Q: The target is a bacterial DUF4242 domain-containing protein: MAKFLIVHQVGKELTLEATKPIAKAVKANHSVDAYWIRSWYVREEGKLYCEWDAKDAESIRRVIDKAAPDFPTEGIYKLDDEFMINSESFR

The starting design is a 66-residue minibinder: QSMSVEELKREFKKLGFSPRGFSSTPAEYMREIERQQAQGEEPSKDLVAALEYYLRIYERRQRQQQ

The predicted pose of the binder on its target:
Amino acid sequence: MAKFLIVHQVGKELTLEATKPIAKAVKANHSVDAYWIRSWYVREEGKLYCEWDAKDAESIRRVIDKAAPDFPTEGIYKLDDEFMINSESFR
Amino acid sequence: QSMSVEELKREFKKLGFSPRGFSSTPAEYMREIERQQAQGEEPSKDLVAALEYYLRIYERRQRQQQ
């Protein structure tokens, strides 16, 4: 399993209400190989960033194709595990 | 201002979408709204919002394909 960042070009008019059925469909279609964790919406850029744990990008694609095939996706990016840093490691 | 269910149906039809039971997420959301209405329930605000969002996406895609 690796950490992935998915970028969706969702536009500036996405609402929480519209997101709820889509998120429920994604969660209902999780697999042992692909699991959505959380998302961040940057409205001024029209982008939704999604954190996933997955075997590979194709496993994520299969979930999205079942749950929300027409939800706009810009890219699926594998994160470098060795370069995942947080402030709690520094004094 | 949210669209009515009938307005949504008309606008999706203009784009060439028909209510089909398979492989289409908007069709699944519309079927659930219809089930709610058949049970005497109000249509889910979240489902209506999701359909409005998808309608906007499809309208933009169709304009780009002209």

How does it sit?

A: Its helix 3 lies across target A18, P21 and I22 and reaches the loops bearing V10 and D70 to P72. Helix 2 adds contacts at target P21 and I22. All structures and outcomes here are computed, not measured, so real binding may differ.

Q: Each variant builds on the best design so far. What does L47V do?

A: Binder L47, in helix 3, rests against target P21. The replacement is expected to hurt, and leaves no reliable placement. Valine may be too short to reach the proline.

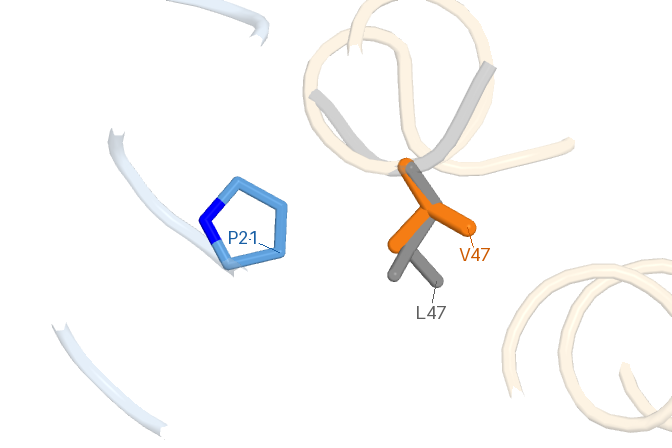
L47V beside target P21, with the old side chain gray, the new one orange and target residues blue. In every panel, a dashed line is a polar contact in that particular model; only those that persist from model to model count as bonds in the text.

Q: And Y29F/Y53F/R56M?

A: Y29 in helix 2 and Y53 in helix 3 hydrogen-bond to the target backbone, while R56 pairs with target E13. This variant ranks better and is kept. F29 contacts target P21 and I22, F53 meets V10, L14, I22 and F71, and M56 lies against E13. These largely nonpolar patches may prefer rings without hydroxyls.

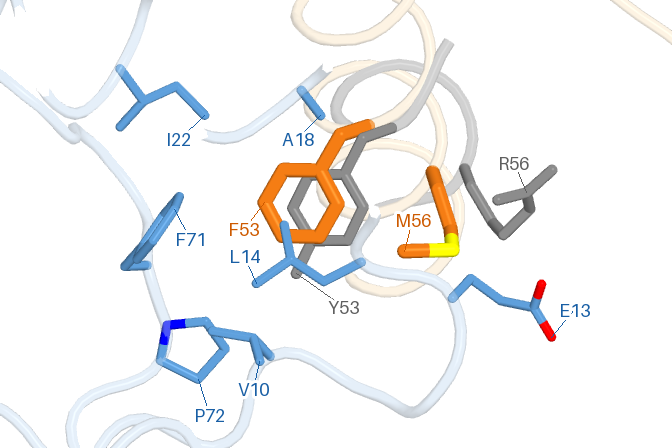
Y53F and R56M near target V10, E13, L14 and F71.

Q: What about F29D/A50S/I57K?

A: F29 and A50 share target P21 and I22, and I57 touches target F71. The predicted loss is large, with no dependable pose. Burying polar groups against that surface is probably costly.

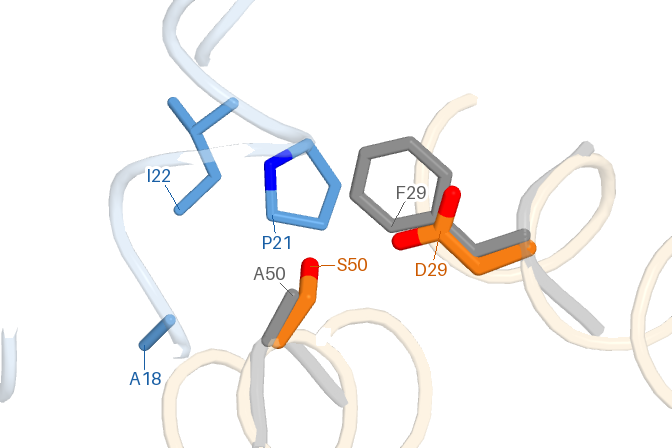
A50S and F29D on the earlier pose, near target A18, P21 and I22.

Q: How does D46F/I57R/R61Y fare?

A: Along helix 3, D46 meets target E17, K20 and P21, I57 meets F71, and R61 forms a salt bridge with D70. The variant ranks far worse and cannot be placed confidently. Losing that bridge or putting charge beside target F71 could be responsible.

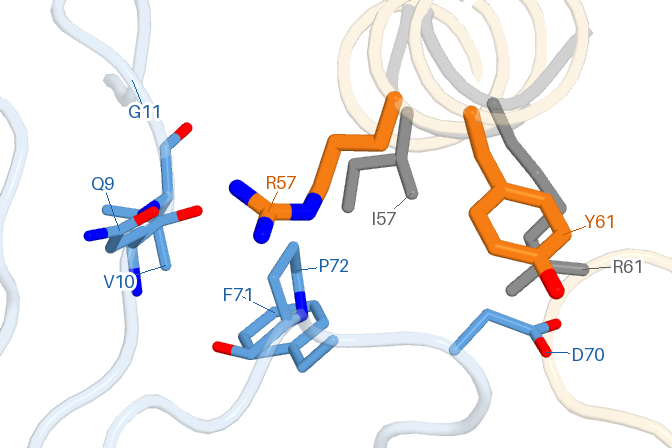
I57R and R61Y on the earlier pose, near target V10, D70 and F71.

Q: And P26I?

A: P26, in helix 2, touches target P69. Isoleucine is expected to help and carries forward. It lies against target D70, as Y54 now does, while F53 trades target I22 for P72. The larger side chain may seat this loop better.

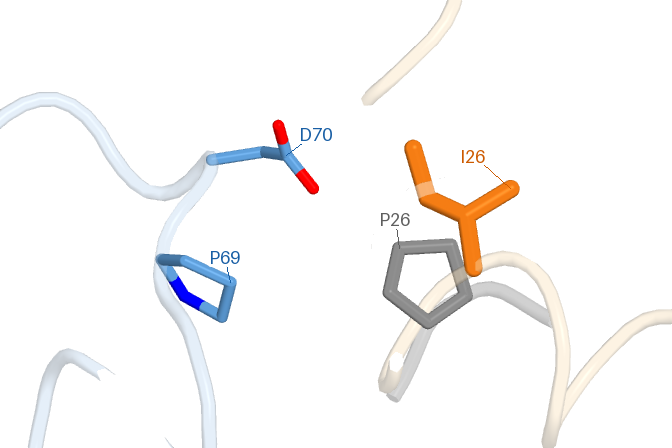
P26I beside target P69 and D70.

Q: What happens with I26W/F53I/Y54L/M56R?

A: I26 touches target D70, M56 touches E13, and both aromatic rings contact target F71. A large loss is predicted, and the pose is uncertain. Removing both rings may hollow out the interface.

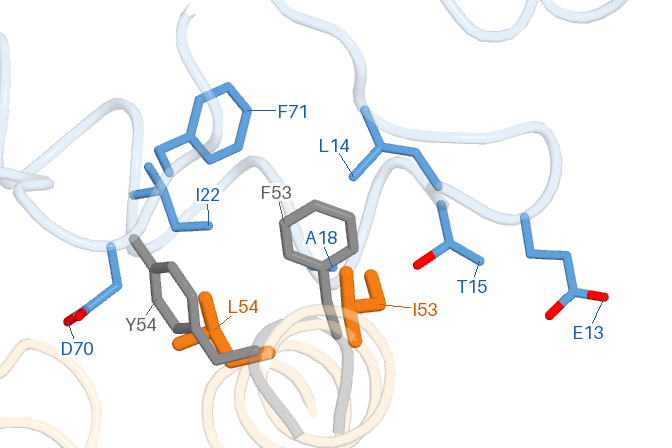
F53I and Y54L on the earlier pose, near target L14, I22 and F71.

Q: What of M56I alone?

A: M56, in helix 3, leans on target E13. The ranking is essentially unchanged, so methionine stays. Isoleucine makes the same contact, suggesting some freedom of shape here.

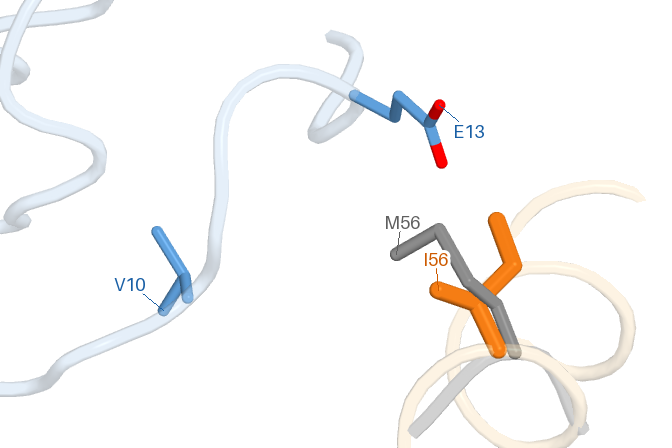
M56I beside target V10 and E13.

Q: And D46V/A49L/A50I/R61G?

A: D46, A49 and A50 face the target helix spanning E17 to I22, and R61 bonds to the target D70 backbone. This ranks far worse, without a credible pose. Bulk at the alanines may push the helices apart.

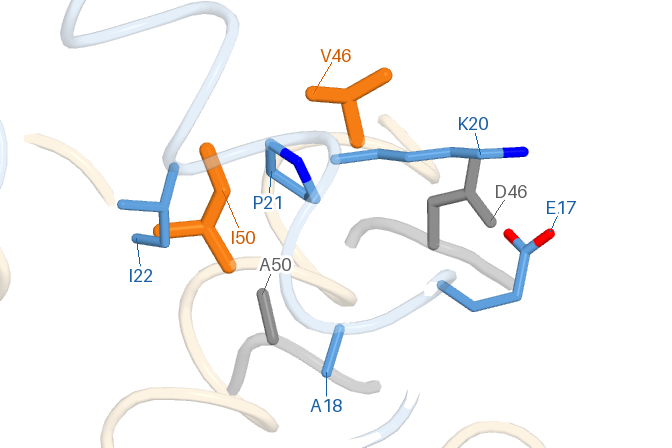
A50I and D46V near target E17, A18, P21 and I22.

Q: How about A50Y/F53H/I57V?

A: A50 sits against target A18, P21 and I22, F53 covers V10, L14, F71 and P72, and I57 touches P72. These replacements are expected to hurt badly. No clear placement emerges; tyrosine may not fit, and histidine may be too polar.

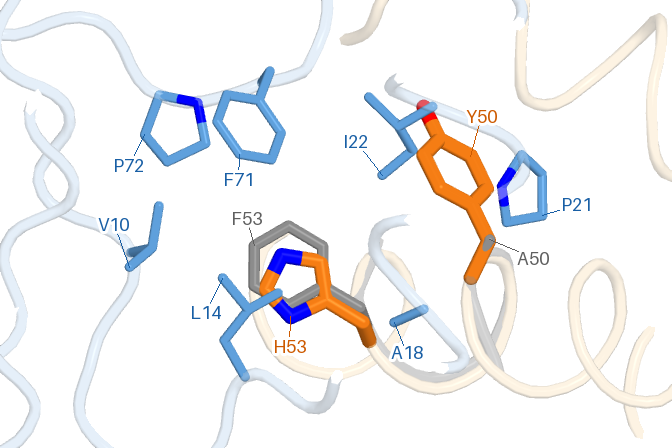
F53H and A50Y on the earlier pose, near target L14, A18 and F71.

Q: And I26V/F29L/Y54L/I57V?

A: Together these residues cover target P21, I22 and D70 to P72. The result is a large predicted loss. V26 loses steady contact, L29 keeps only target P21 and L54 only I22, although V57 adds F71. The smaller side chains probably leave gaps.

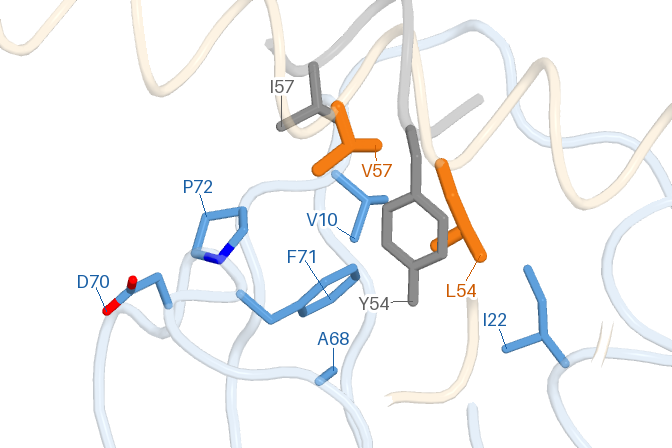
Y54L and I57V near target I22, D70, F71 and P72.

Q: What does T25Q/Q36D/Y58H/E59Q do?

A: T25, in helix 2, bonds to the target A67 backbone, and Y58, in helix 3, to D70. Q36 and E59 have no lasting contact. The variant ranks better and becomes the best design so far. Both bonds survive and Q25 adds target A68, though A50 leaves P21. Glutamine's reach may contribute, but this variant cannot separate the replacements.

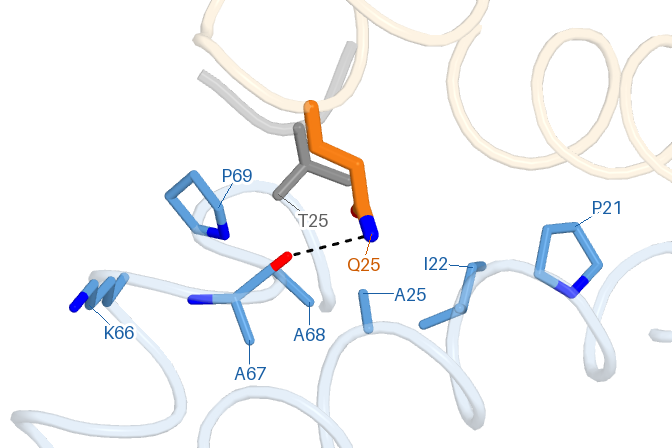
T25Q near target A67, A68 and P69.

Q: And S23L/Q25F/F53L/I57F?

A: Loop residue S23 bonds to target D70 and Q25 to A67, while F53 and I57 share target P72. This ranks far worse. Both bonds vanish, F25 shifts to target A25, A28 and N29, and L53 touches only L14 and A18. F57 spreads over target V10 and D70 to P72, apparently without compensating.

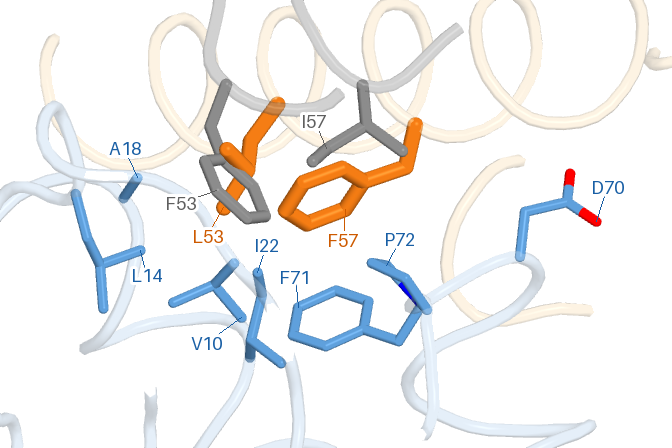
F53L and I57F near target V10, L14, F71 and P72.

Q: What about Q25D/D46W/Y54M/H58A?

A: Q25 holds target A67 and A68, D46 lies by E17, K20 and P21, and Y54 and H58 meet D70. The predicted loss is large, with no settled pose. Tryptophan may crowd the target helix while the D70 loop loses support.

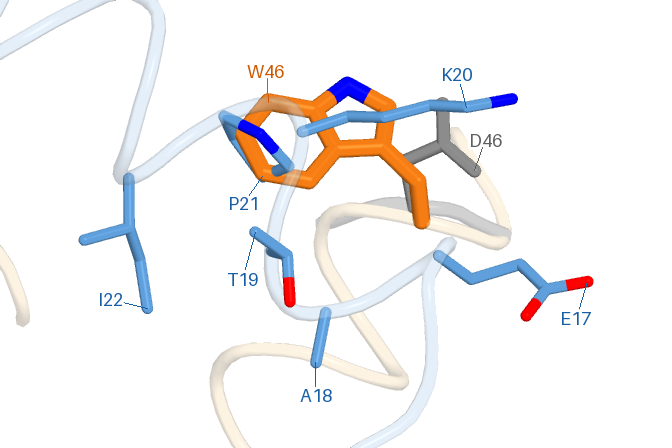
D46W on the earlier pose, near target E17, K20 and P21.

Q: And S23Y/F53V/R61M?

A: S23 and R61 bond to target D70, and F53 fills the patch around target L14 and F71. This is expected to hurt greatly. Those bonds disappear, as does H58's, and V53 reaches only target L14 and A18. New backbone bonds from Q25 and I26 to target D70 seem insufficient to make up the difference.

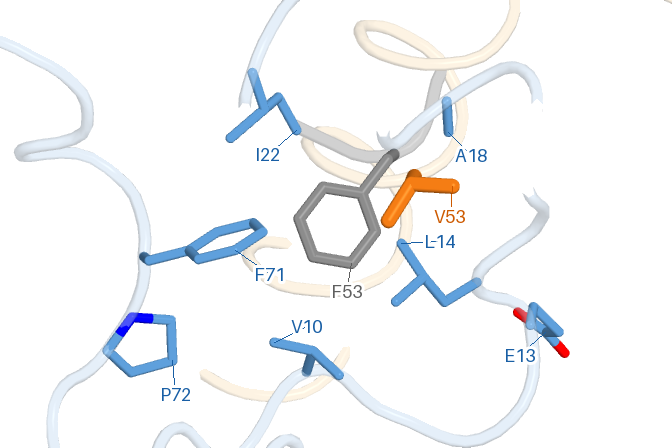
F53V near target V10, L14, A18 and F71.

Q: How does S18G/S24A/E28A/L47I fare?

A: Only L47 steadily touches the target, at P21; S18 is in a loop, and S24 and E28 are in helix 2. It brings a predicted gain and is kept. I47 still meets target P21, and D46 loses K20. The contacts do not explain the gain.

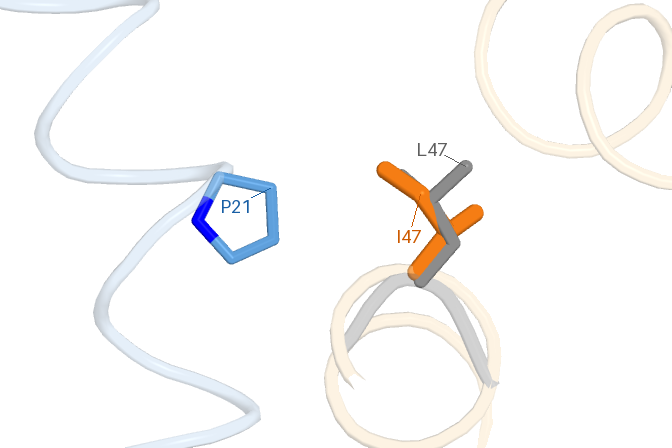
L47I beside target P21.

Q: And Q25A?

A: Q25 bonds to the target A67 backbone and rests on A68. Alanine ranks worse. It only grazes target A67 and P69, suggesting that glutamine's reach and hydrogen bond matter.

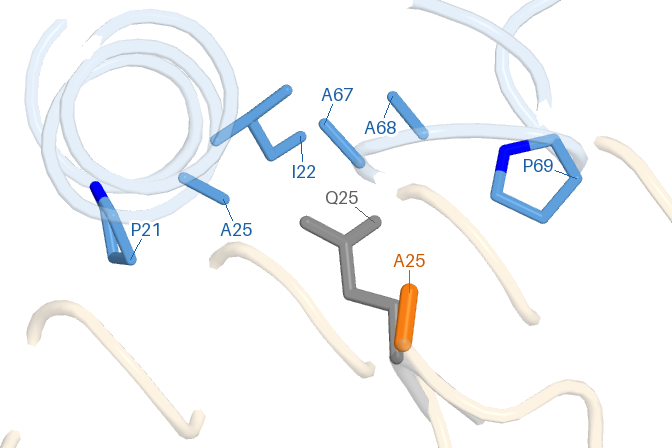
Q25A near target A67, A68 and P69.

Q: What happens with A49R/I57L/R61K?

A: A49 faces target E17 and A18, I57 touches P72, and R61 bonds to the D70 backbone. A large loss is predicted. R49 keeps alanine's partners and L57 adds target V10, but K61 disengages, R60 loses its bond to target Q9, and F53 leaves P72. Weaker anchoring of the target loops may be the cause.

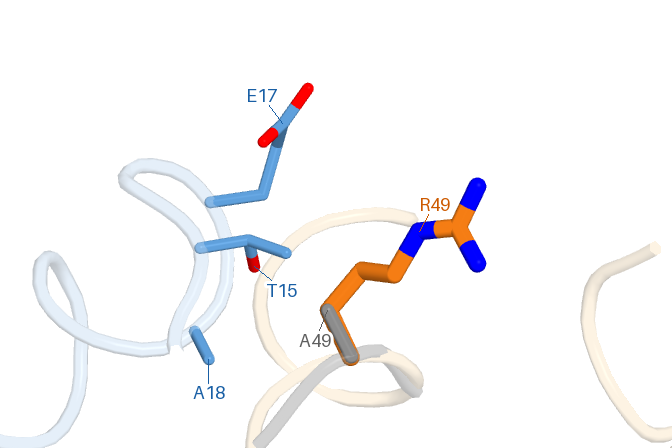
A49R near target T15, E17 and A18.

Q: And A50K/M56H/I57L?

A: A50 nestles against target A18 and I22, M56 brushes V10 and E13, and I57 meets P72. The variant ranks far worse and has no trustworthy pose. Lysine is probably too large and too charged for alanine's space, though it is not tested alone.

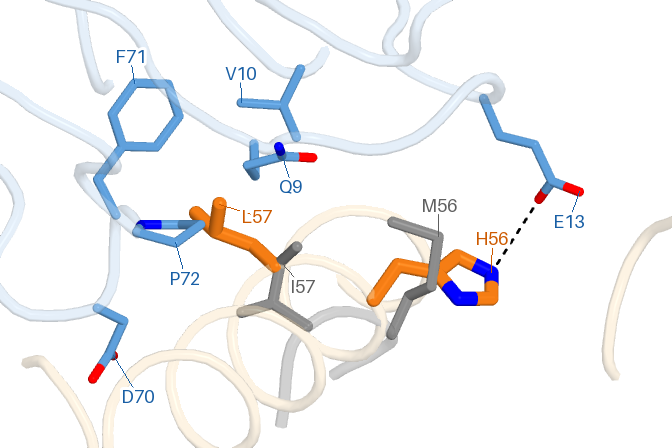
I57L and M56H near target V10, E13 and P72.

Q: Which design is best overall?

A: The one combining Y29F/Y53F/R56M, P26I, T25Q/Q36D/Y58H/E59Q and S18G/S24A/E28A/L47I. It ranks far better than the start, and its interface is confidently predicted.

Its sequence is: QSMSVEELKREFKKLGFGPRGFSAQIAAFMREIERDQAQGEEPSKDIVAALEFYLMIHQRRQRQQQ

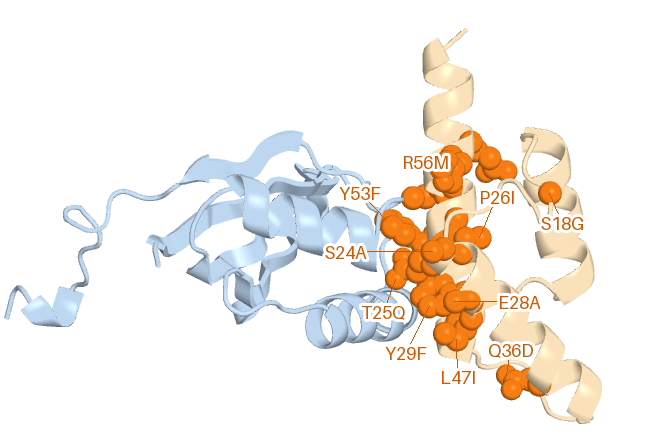
The final complex, with the target pale blue, the binder pale orange and side chains that differ from the start as orange spheres.

Q: What does this target want from a binder?

A: The predictions favor a nonpolar center: binder F53 against target V10, L14, F71 and P72, Y54 against I22 and F71, and F29 over P21 and I22. Binder I26, I47 and I57 extend the packing, while small A49 and A50 probably let the helices lie close. Around the rim, they favor hydrogen bonds from binder S23, H58 and R61 to target D70, from Q25 to the A67 backbone, and from R60 to the Q9 backbone.

They disfavor shortening binder positions 25 and 47, each seen in a single replacement. Bulk at 49 or 50, charge in the center, loss of the rings at 53 and 54, and removal of R61 also look worth avoiding, although that evidence comes only from combined replacements.